Mutations in a nanobody against an antibiotic biosynthesis monooxygenase

Target, an antibiotic biosynthesis monooxygenase from Gammaproteobacteria: MLGIVAVLQAQAGKGDALAAEMNKIAAEVRKEEGNHAYNVHQSLDDKDVVMIYEQYTDQAALEAHRENMKGLGGGLKDLLAGRPDVKLFQLAQ

Starting nanobody, numbered sequentially along the chain: EVQLVESGGGLVQAGESLRLSCAASGSISGALELGWYRQPPGKQREGVAAIKLNGGTKYAESVKGRFAISKANAKNTVYLQMNSLRPEDTAVYYCKVEGYLDDYWGQGTQVTVSS

Co-folded model of the target and the binder:
């Protein structure tokens, strides 16, 4: 089980729009067989900062997610201020 | 943001060896795939070697047994050991890091193998 923490910086004043777009994406991502979580959060200190917590079965599930995102991410260019900061984790057991 | 810088290219004779290095400006330990690609003169870029997240490796059929990909996570560096070089291996070699959603490419290093 792989865990993902993705931190997204919205363009100034676009945090709410970014969170809304990510929730639309989340609905499609949750249809992926290998997705176990896709939860969108806004920072309490800065509404233009959005964090997504994700879980996937394995690397194959992540590759399938990458492919699915090619069809989903088209609206993000005008909302993001830069590339997401992403950390990958293995479920500790 | 990850920036990639390749080094170790040059002119060598057929049968000789080269080791390419790719220095990353950030951590590569979580990358989904680390790879080497090459673009021969007048041809499209093609895959050469890759390391997956689980440590598994893949090679193009034309380089199996001659090339070896490796990484040093502590140095944020990917390597390509190229043995028994052939004139057909002449190309610009590119390092690629496949991140979560984005790919990062180096600018390339020239390898020229004379007969």
């Amino acid at each position: 089980m792989l865990g993902i923490v993705a931190v997204l910086q919205a363009q100034a004043g676009k945090g709410d729009a970014l969170a809304a777009e990510m929730n639309k994406i989340a609905a499609e991502v949750r249809k992926e067989e290998g997705n176990h979580a896709y939860n969108v959060h806004q920072s309490l200190d800065d509404k233009d900062v959005v964090m997504i917590y994700e879980q996937y079965t394995d690397q194959a599930a992540l590759e399938a997610h990458r492919e699915n995102m090619k069809g989903l991410g088209g609206g993000l260019k005008d909302l993001l201020a830069g590339r997401p900061d992403v950390k990958l984790f293995q479920l500790a057991q | 943001e990850v920036q990639l810088v390749e080094s170790g290219g040059g002119l060598v004779q057929a049968g000789e060896s080269l080791r390419l290095s790719c220095a990353a400006s950030g951590s590569i330990s979580g990358a989904l795939e680390l790879g080497w690609y090459r673009q021969p003169p007048g041809k499209q870029r093609e895959g050469v070697a890759a390391i997956k997240l689980n440590g598994g490796t893949k090679y193009a059929e034309s380089v199996k047994g001659r090339f070896a990909i490796s990484k040093a996570n502590a140095k944020n560096t990917v390597y390509l050991q190229m043995n028994s070089l052939r004139p057909e291996d002449t190309a610009v070699y590119y390092c690629k890091v496949e991140g979560y959603l984005d790919d990062y490419w180096g600018q390339g290093t020239q390898v020229t193998v004379s007969s």

All structures and outcomes here came from computational prediction, not from experiment.

Trial 1. E98G/Y100H changed two CDR3 residues. Glu98 had formed a salt bridge with target Arg66, while Tyr100 had packed against target Ile4, Leu62 and Val86 and hydrogen-bonded to Glu54 and His65. The complex was predicted to form less readily than with the starting sequence. No reliable binding arrangement emerged, and neither mutation could be blamed individually.

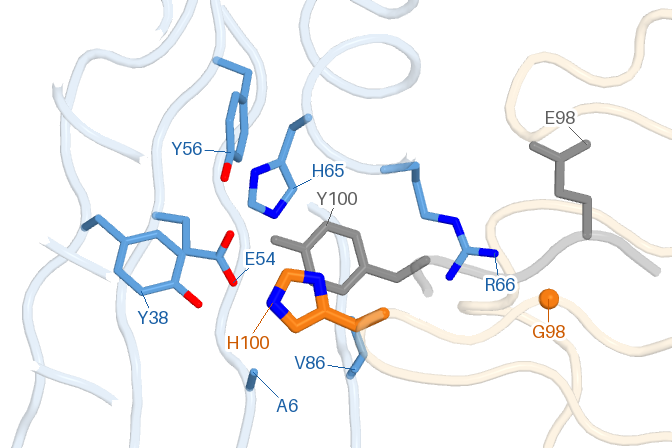
E98G/Y100H near target Glu54, His65, Arg66 and Val86, with old side chains gray, new ones orange and target residues blue. Dashes in these pictures mark polar contacts in a single prediction; the text counts only contacts that most of the models share.

Trial 2. L32I altered a CDR1 leucine that had touched target Leu62 and Arg66 and made a backbone hydrogen bond to Gln59. The modelled variant engaged the target better and became the parent sequence. Ile32 kept that bond and packed against Gln59 and Leu62. Binder Glu33 gained a hydrogen bond to Gln59, and binder Leu53 reached target Leu2, suggesting that the β-branched side chain seated nearby residues better.

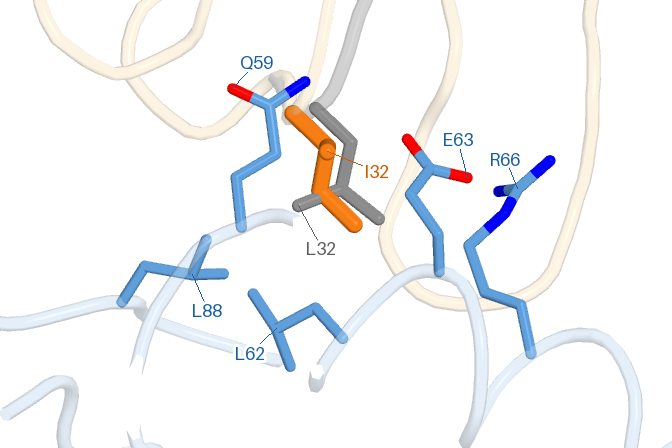
L32I beside target Gln59, Leu62 and Arg66.

Trial 3. G30D replaced a CDR1 glycine that had only grazed target Leu88. Computed binding came out stronger, and the mutation was carried forward. Asp30 formed a salt bridge with target Arg83 and rested on Val86, whose backbone gained a hydrogen bond from binder Ser29. These additions probably outweighed the loss of binder Ile32's packing against target Gln59.

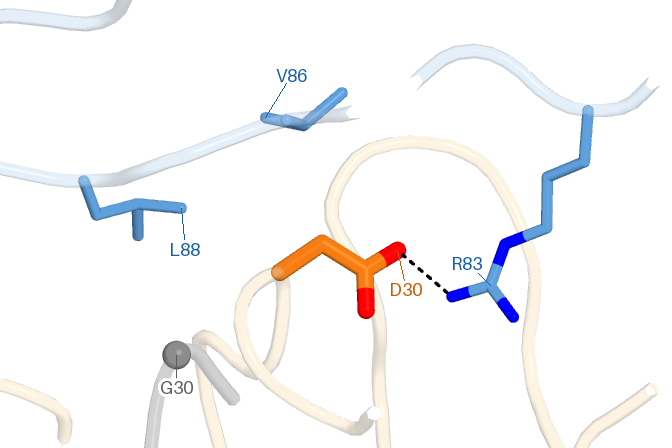
G30D with target Arg83, Val86 and Leu88.

Trial 4. E98Y/Y104R changed CDR3 Glu98, paired with target Arg66 but near the like-charged Glu63, and Tyr104, which had packed against and hydrogen-bonded to target Arg83. The variant was predicted to bind better and became the parent sequence. Tyr98 lay against Glu63 and Arg66, while Arg104 put a positive charge near Arg83. Binder Leu101 moved from target Arg66 and Met69 to Arg83 and Pro84, and binder Ile32 traded its hydrogen bond to target Gln59 for packing. Less repulsion from Glu63 may have helped, but the mutations were not tested separately.

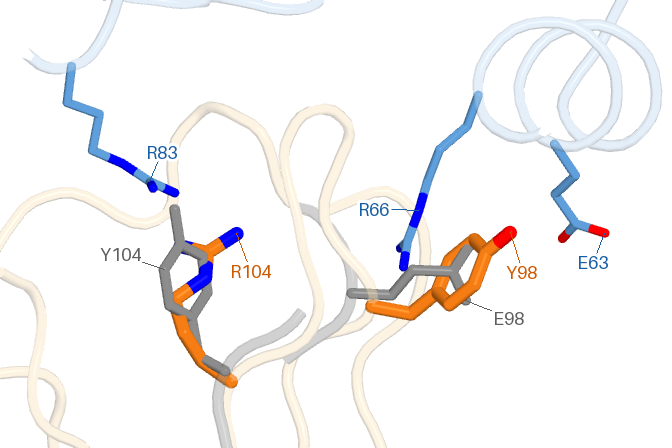
E98Y/Y104R with target Glu63, Arg66 and Arg83.

Trial 5. S29T altered a CDR1 serine that had hydrogen-bonded to the target's Val86 backbone and touched Lys87. The mutation was predicted to leave binding essentially unchanged, and the parent sequence stood. Thr29 kept both contacts, presumably because it retained a hydroxyl. An added backbone hydrogen bond with target Leu88 brought no evident benefit.

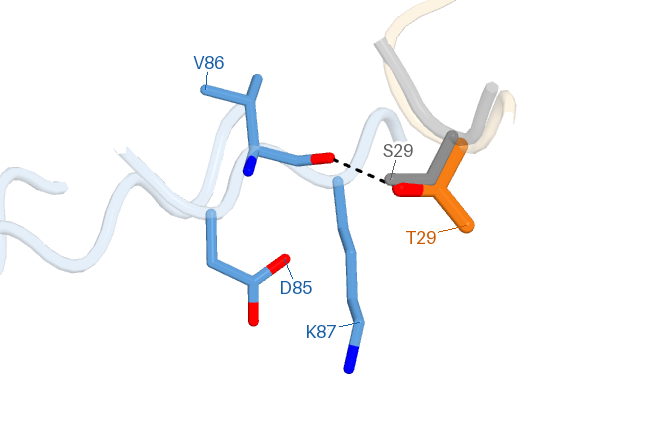
S29T beside target Asp85, Val86 and Lys87.

Trial 6. L53A shortened a CDR2 leucine that had packed against target Leu2 and Leu88 and made a backbone hydrogen bond to Gln59. Predicted affinity was much lower, and the mutation was dropped. The binder could not be placed reliably, probably because alanine was too small to cover this hydrophobic patch.

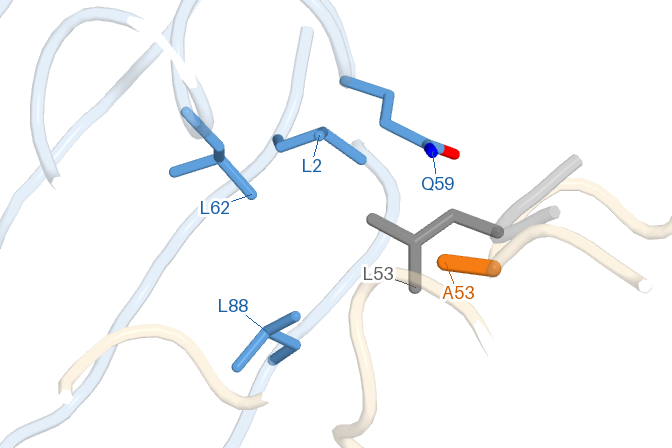
L53A laid onto the parent's pose, near target Leu2, Gln59 and Leu88.

Trial 7. Y100F removed the hydroxyl from the CDR3 tyrosine, which had hydrogen-bonded to target Glu54 and His65. The complex was expected to form about as readily, so the parent sequence remained. Phe100 lost both bonds but still packed against target Ile4, Leu62, His65 and Val86. The ring's fit in this largely hydrophobic pocket seemed to matter more than the hydroxyl.

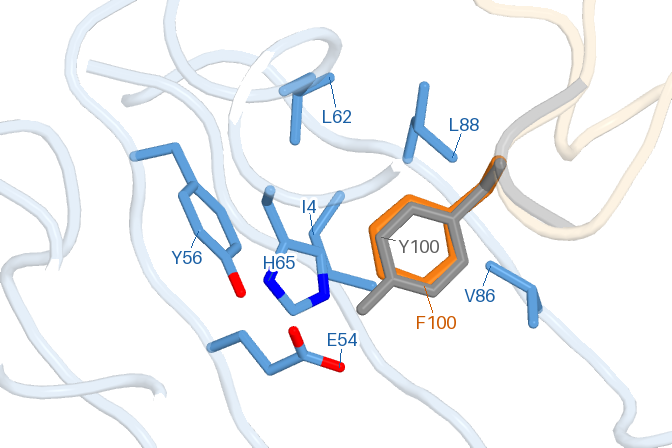
Y100F among target Ile4, Glu54, Leu62, His65 and Val86.

Trial 8. D30Y replaced the CDR1 aspartate that had paired with target Arg83 and rested on Val86. The modelled variant engaged the target less well than the parent sequence and was set aside. Tyr30 only brushed target Val86 and Leu88, and binder Ser29 lost its hydrogen bond to Val86. Bulk apparently could not substitute for complementary charge.

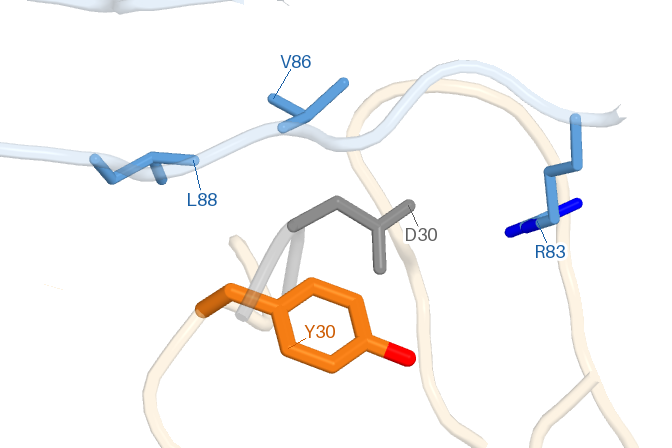
D30Y with target Arg83, Val86 and Leu88.

Trial 9. D103Y changed a CDR3 aspartate that had formed a salt bridge with target Arg66. Computed binding came out far weaker, and the mutation was discarded. No dependable structure of the complex resulted. With Glu98 already gone, the binder had lost its only salt bridge to Arg66, a plausible cause, although tyrosine's size may also have contributed.

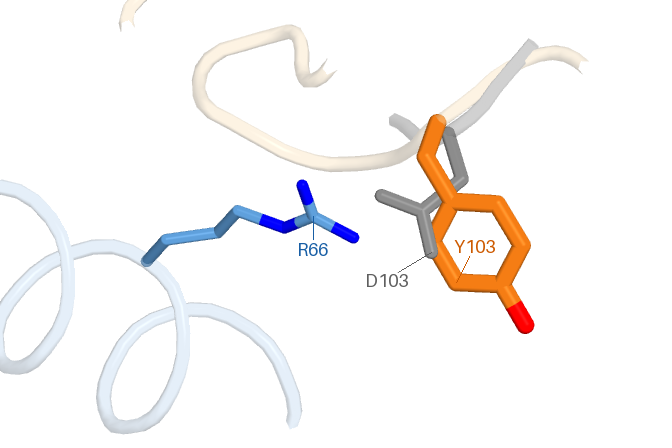
D103Y laid onto the parent's pose, beside target Arg66.

Trial 10. S29T/Y100F combined mutations at the binder serine contacting target Val86 and Lys87 and the tyrosine bonded to target Glu54 and His65. The variant was predicted to be about as able to bind as the parent sequence, which was retained. Thr29 preserved the serine's contacts, and Phe100 kept the packing without the hydrogen bonds. The two conservative changes appeared as neutral together as apart.

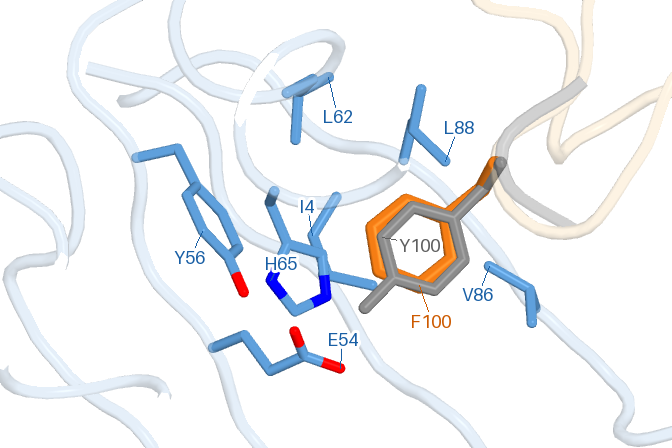
Y100F in the double mutant, among target Ile4, Glu54, Leu62, His65 and Val86.

Trial 11. I32L restored the original CDR1 residue where isoleucine had packed against target Gln59 and Leu62. It was predicted to weaken binding greatly and was not kept. Leu32 touched Leu62 and made a backbone hydrogen bond to Gln59, but binder Glu33 lost its own bond to Gln59. As in trial 2, that bond accompanied isoleucine, suggesting that branching at position 32 helped orient its neighbour.

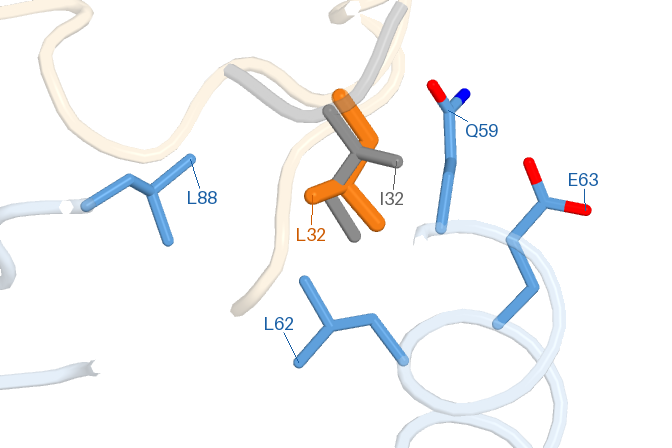
I32L beside target Gln59, Leu62 and Glu63.

Trial 12. L53I changed the branching of the CDR2 leucine that had covered target Leu2 and Leu88. Predicted affinity was about the same, and the parent sequence stood. Ile53 packed against target Leu2 and Gln59 and kept the backbone hydrogen bond to Gln59. An aliphatic side chain of equal size apparently sufficed, even without reaching Leu88.

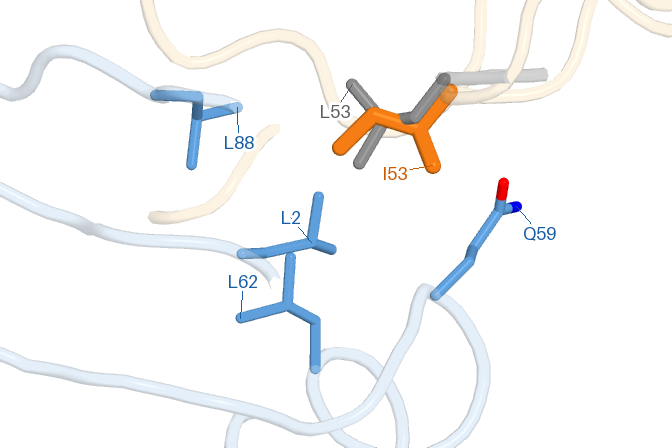
L53I with target Leu2, Gln59 and Leu88.

Trial 13. Y98L replaced the CDR3 ring that had lain against target Glu63 and Arg66. The complex was expected to form about as readily, and the mutation was not adopted. Leu98 touched only Arg66, suggesting that an uncharged side chain large enough to pack there did not need to be aromatic.

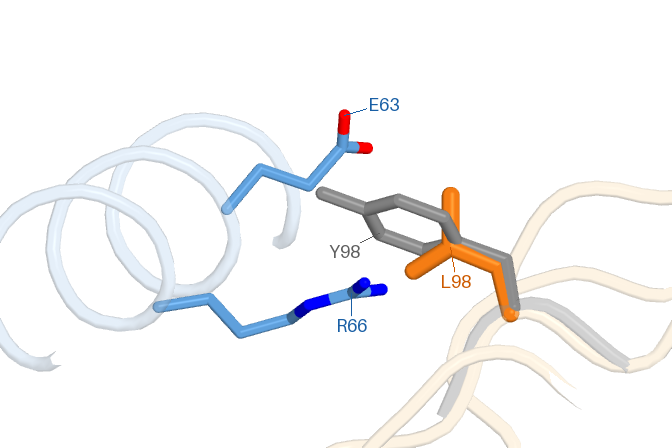
Y98L beside target Glu63 and Arg66.

Trial 14. S29D put a charge on the CDR1 position that had contacted the target's Val86 backbone and Lys87. The modelled variant engaged the target about as well as the parent sequence, which remained. Asp29 lost the hydrogen bond to Val86 but formed a salt bridge with Lys87, so one polar contact probably compensated for the other.

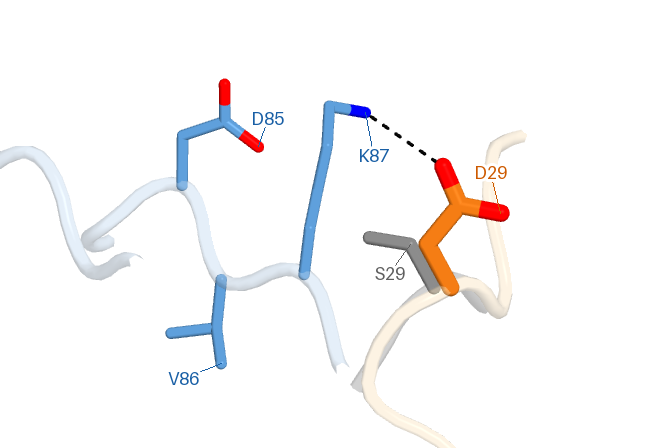
S29D beside target Asp85, Val86 and Lys87.

Trial 15. K52Y replaced a CDR2 lysine that had packed against target Gln59. Computed binding came out far weaker, and the mutation was dropped. Tyr52 still touched Gln59 and hydrogen-bonded to target Glu63, but the binder shifted. Its Asp30 moved off target Val86 toward Pro84, and its Ile32 lost packing against Gln59. Accommodating the rigid ring seemed to disturb CDR1.

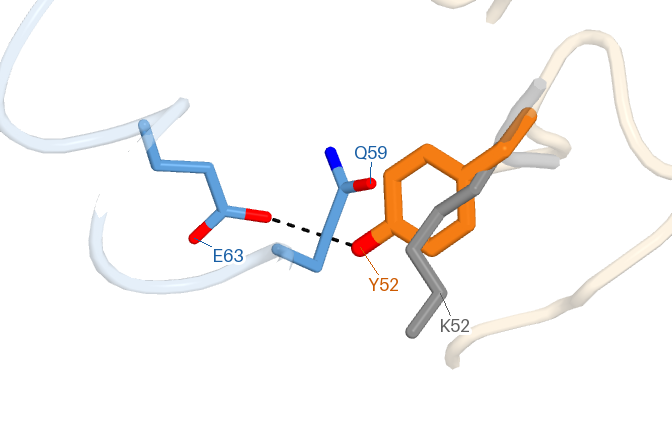
K52Y near target Gln59 and Glu63, with the old binder laid onto the new pose.

Trial 16. G99L added a side chain to a CDR3 glycine whose backbone had hydrogen-bonded to target Arg66. The variant was predicted to be much less able to bind and was discarded. No credible placement was found. Leucine may have crowded the interface or prevented a backbone conformation that glycine allowed.

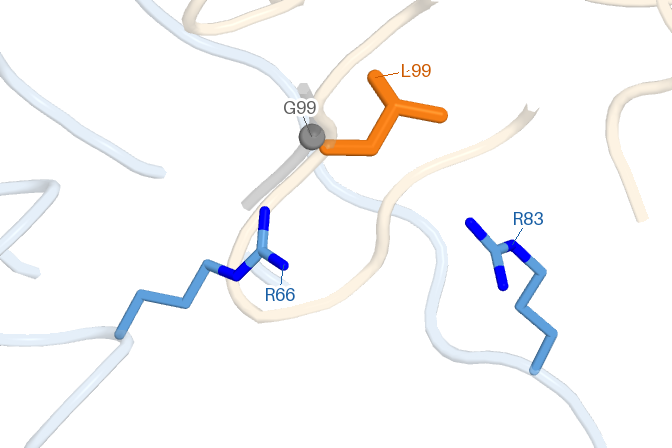
G99L laid onto the parent's pose, near target Arg66 and Arg83.

Trial 17. L53Y enlarged the CDR2 leucine that had contacted target Leu2, Leu88 and Gln59. It was predicted to weaken binding greatly, and the parent sequence stood. The binder shifted, with Tyr53 abandoning those partners to pack against and hydrogen-bond to target Arg83. The original patch seemed to suit a medium aliphatic group, with alanine too small and tyrosine too bulky or polar.

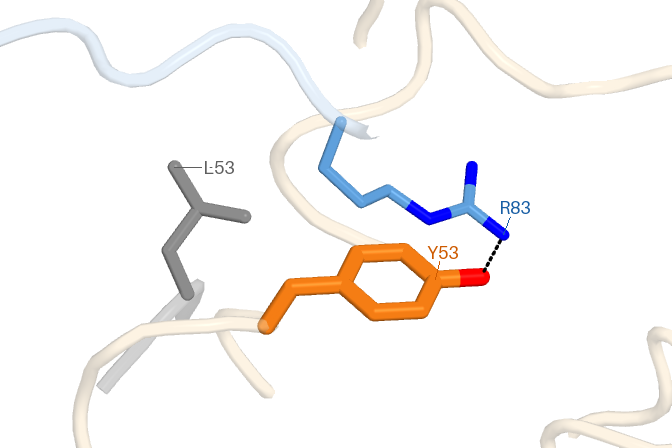
L53Y beside target Arg83, with the old binder laid onto the new pose.

The best design, from trial 4, carried G30D/L32I/E98Y/Y104R. It was predicted to bind far better than the starting nanobody, with moderate confidence in the modelled interface.

Final sequence: EVQLVESGGGLVQAGESLRLSCAASGSISDAIELGWYRQPPGKQREGVAAIKLNGGTKYAESVKGRFAISKANAKNTVYLQMNSLRPEDTAVYYCKVYGYLDDRWGQGTQVTVSS

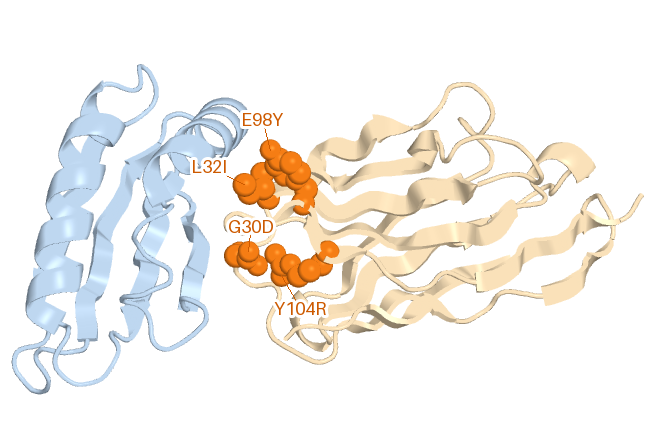
The final complex, with the target pale blue, the binder pale orange and the side chains that differ from the start as orange spheres.

Overall, the predictions favored a close hydrophobic fit supported by acidic partners for the target's arginines. Binder position 100 suited Tyr or Phe in the pocket formed by target Ile4, Leu62, His65 and Val86. Position 53 suited Leu or Ile against target Leu2, and position 32 preferred Ile against target Gln59 and Leu62. Binder Asp30 paired with target Arg83, as did the unvaried Asp102, and Asp103 paired with target Arg66. There was more freedom at binder position 29, which accepted Ser, Thr or Asp, and at 98, which accepted Tyr or Leu. Arg104, close to target Arg83, had no demonstrated benefit of its own.

The predictions argued against tyrosine at binder positions 30, 52, 53 and 103, alanine at 53, leucine at 32 or 99, and the E98G/Y100H pair. New hydrogen bonds did not rescue variants that shifted the binder on the target.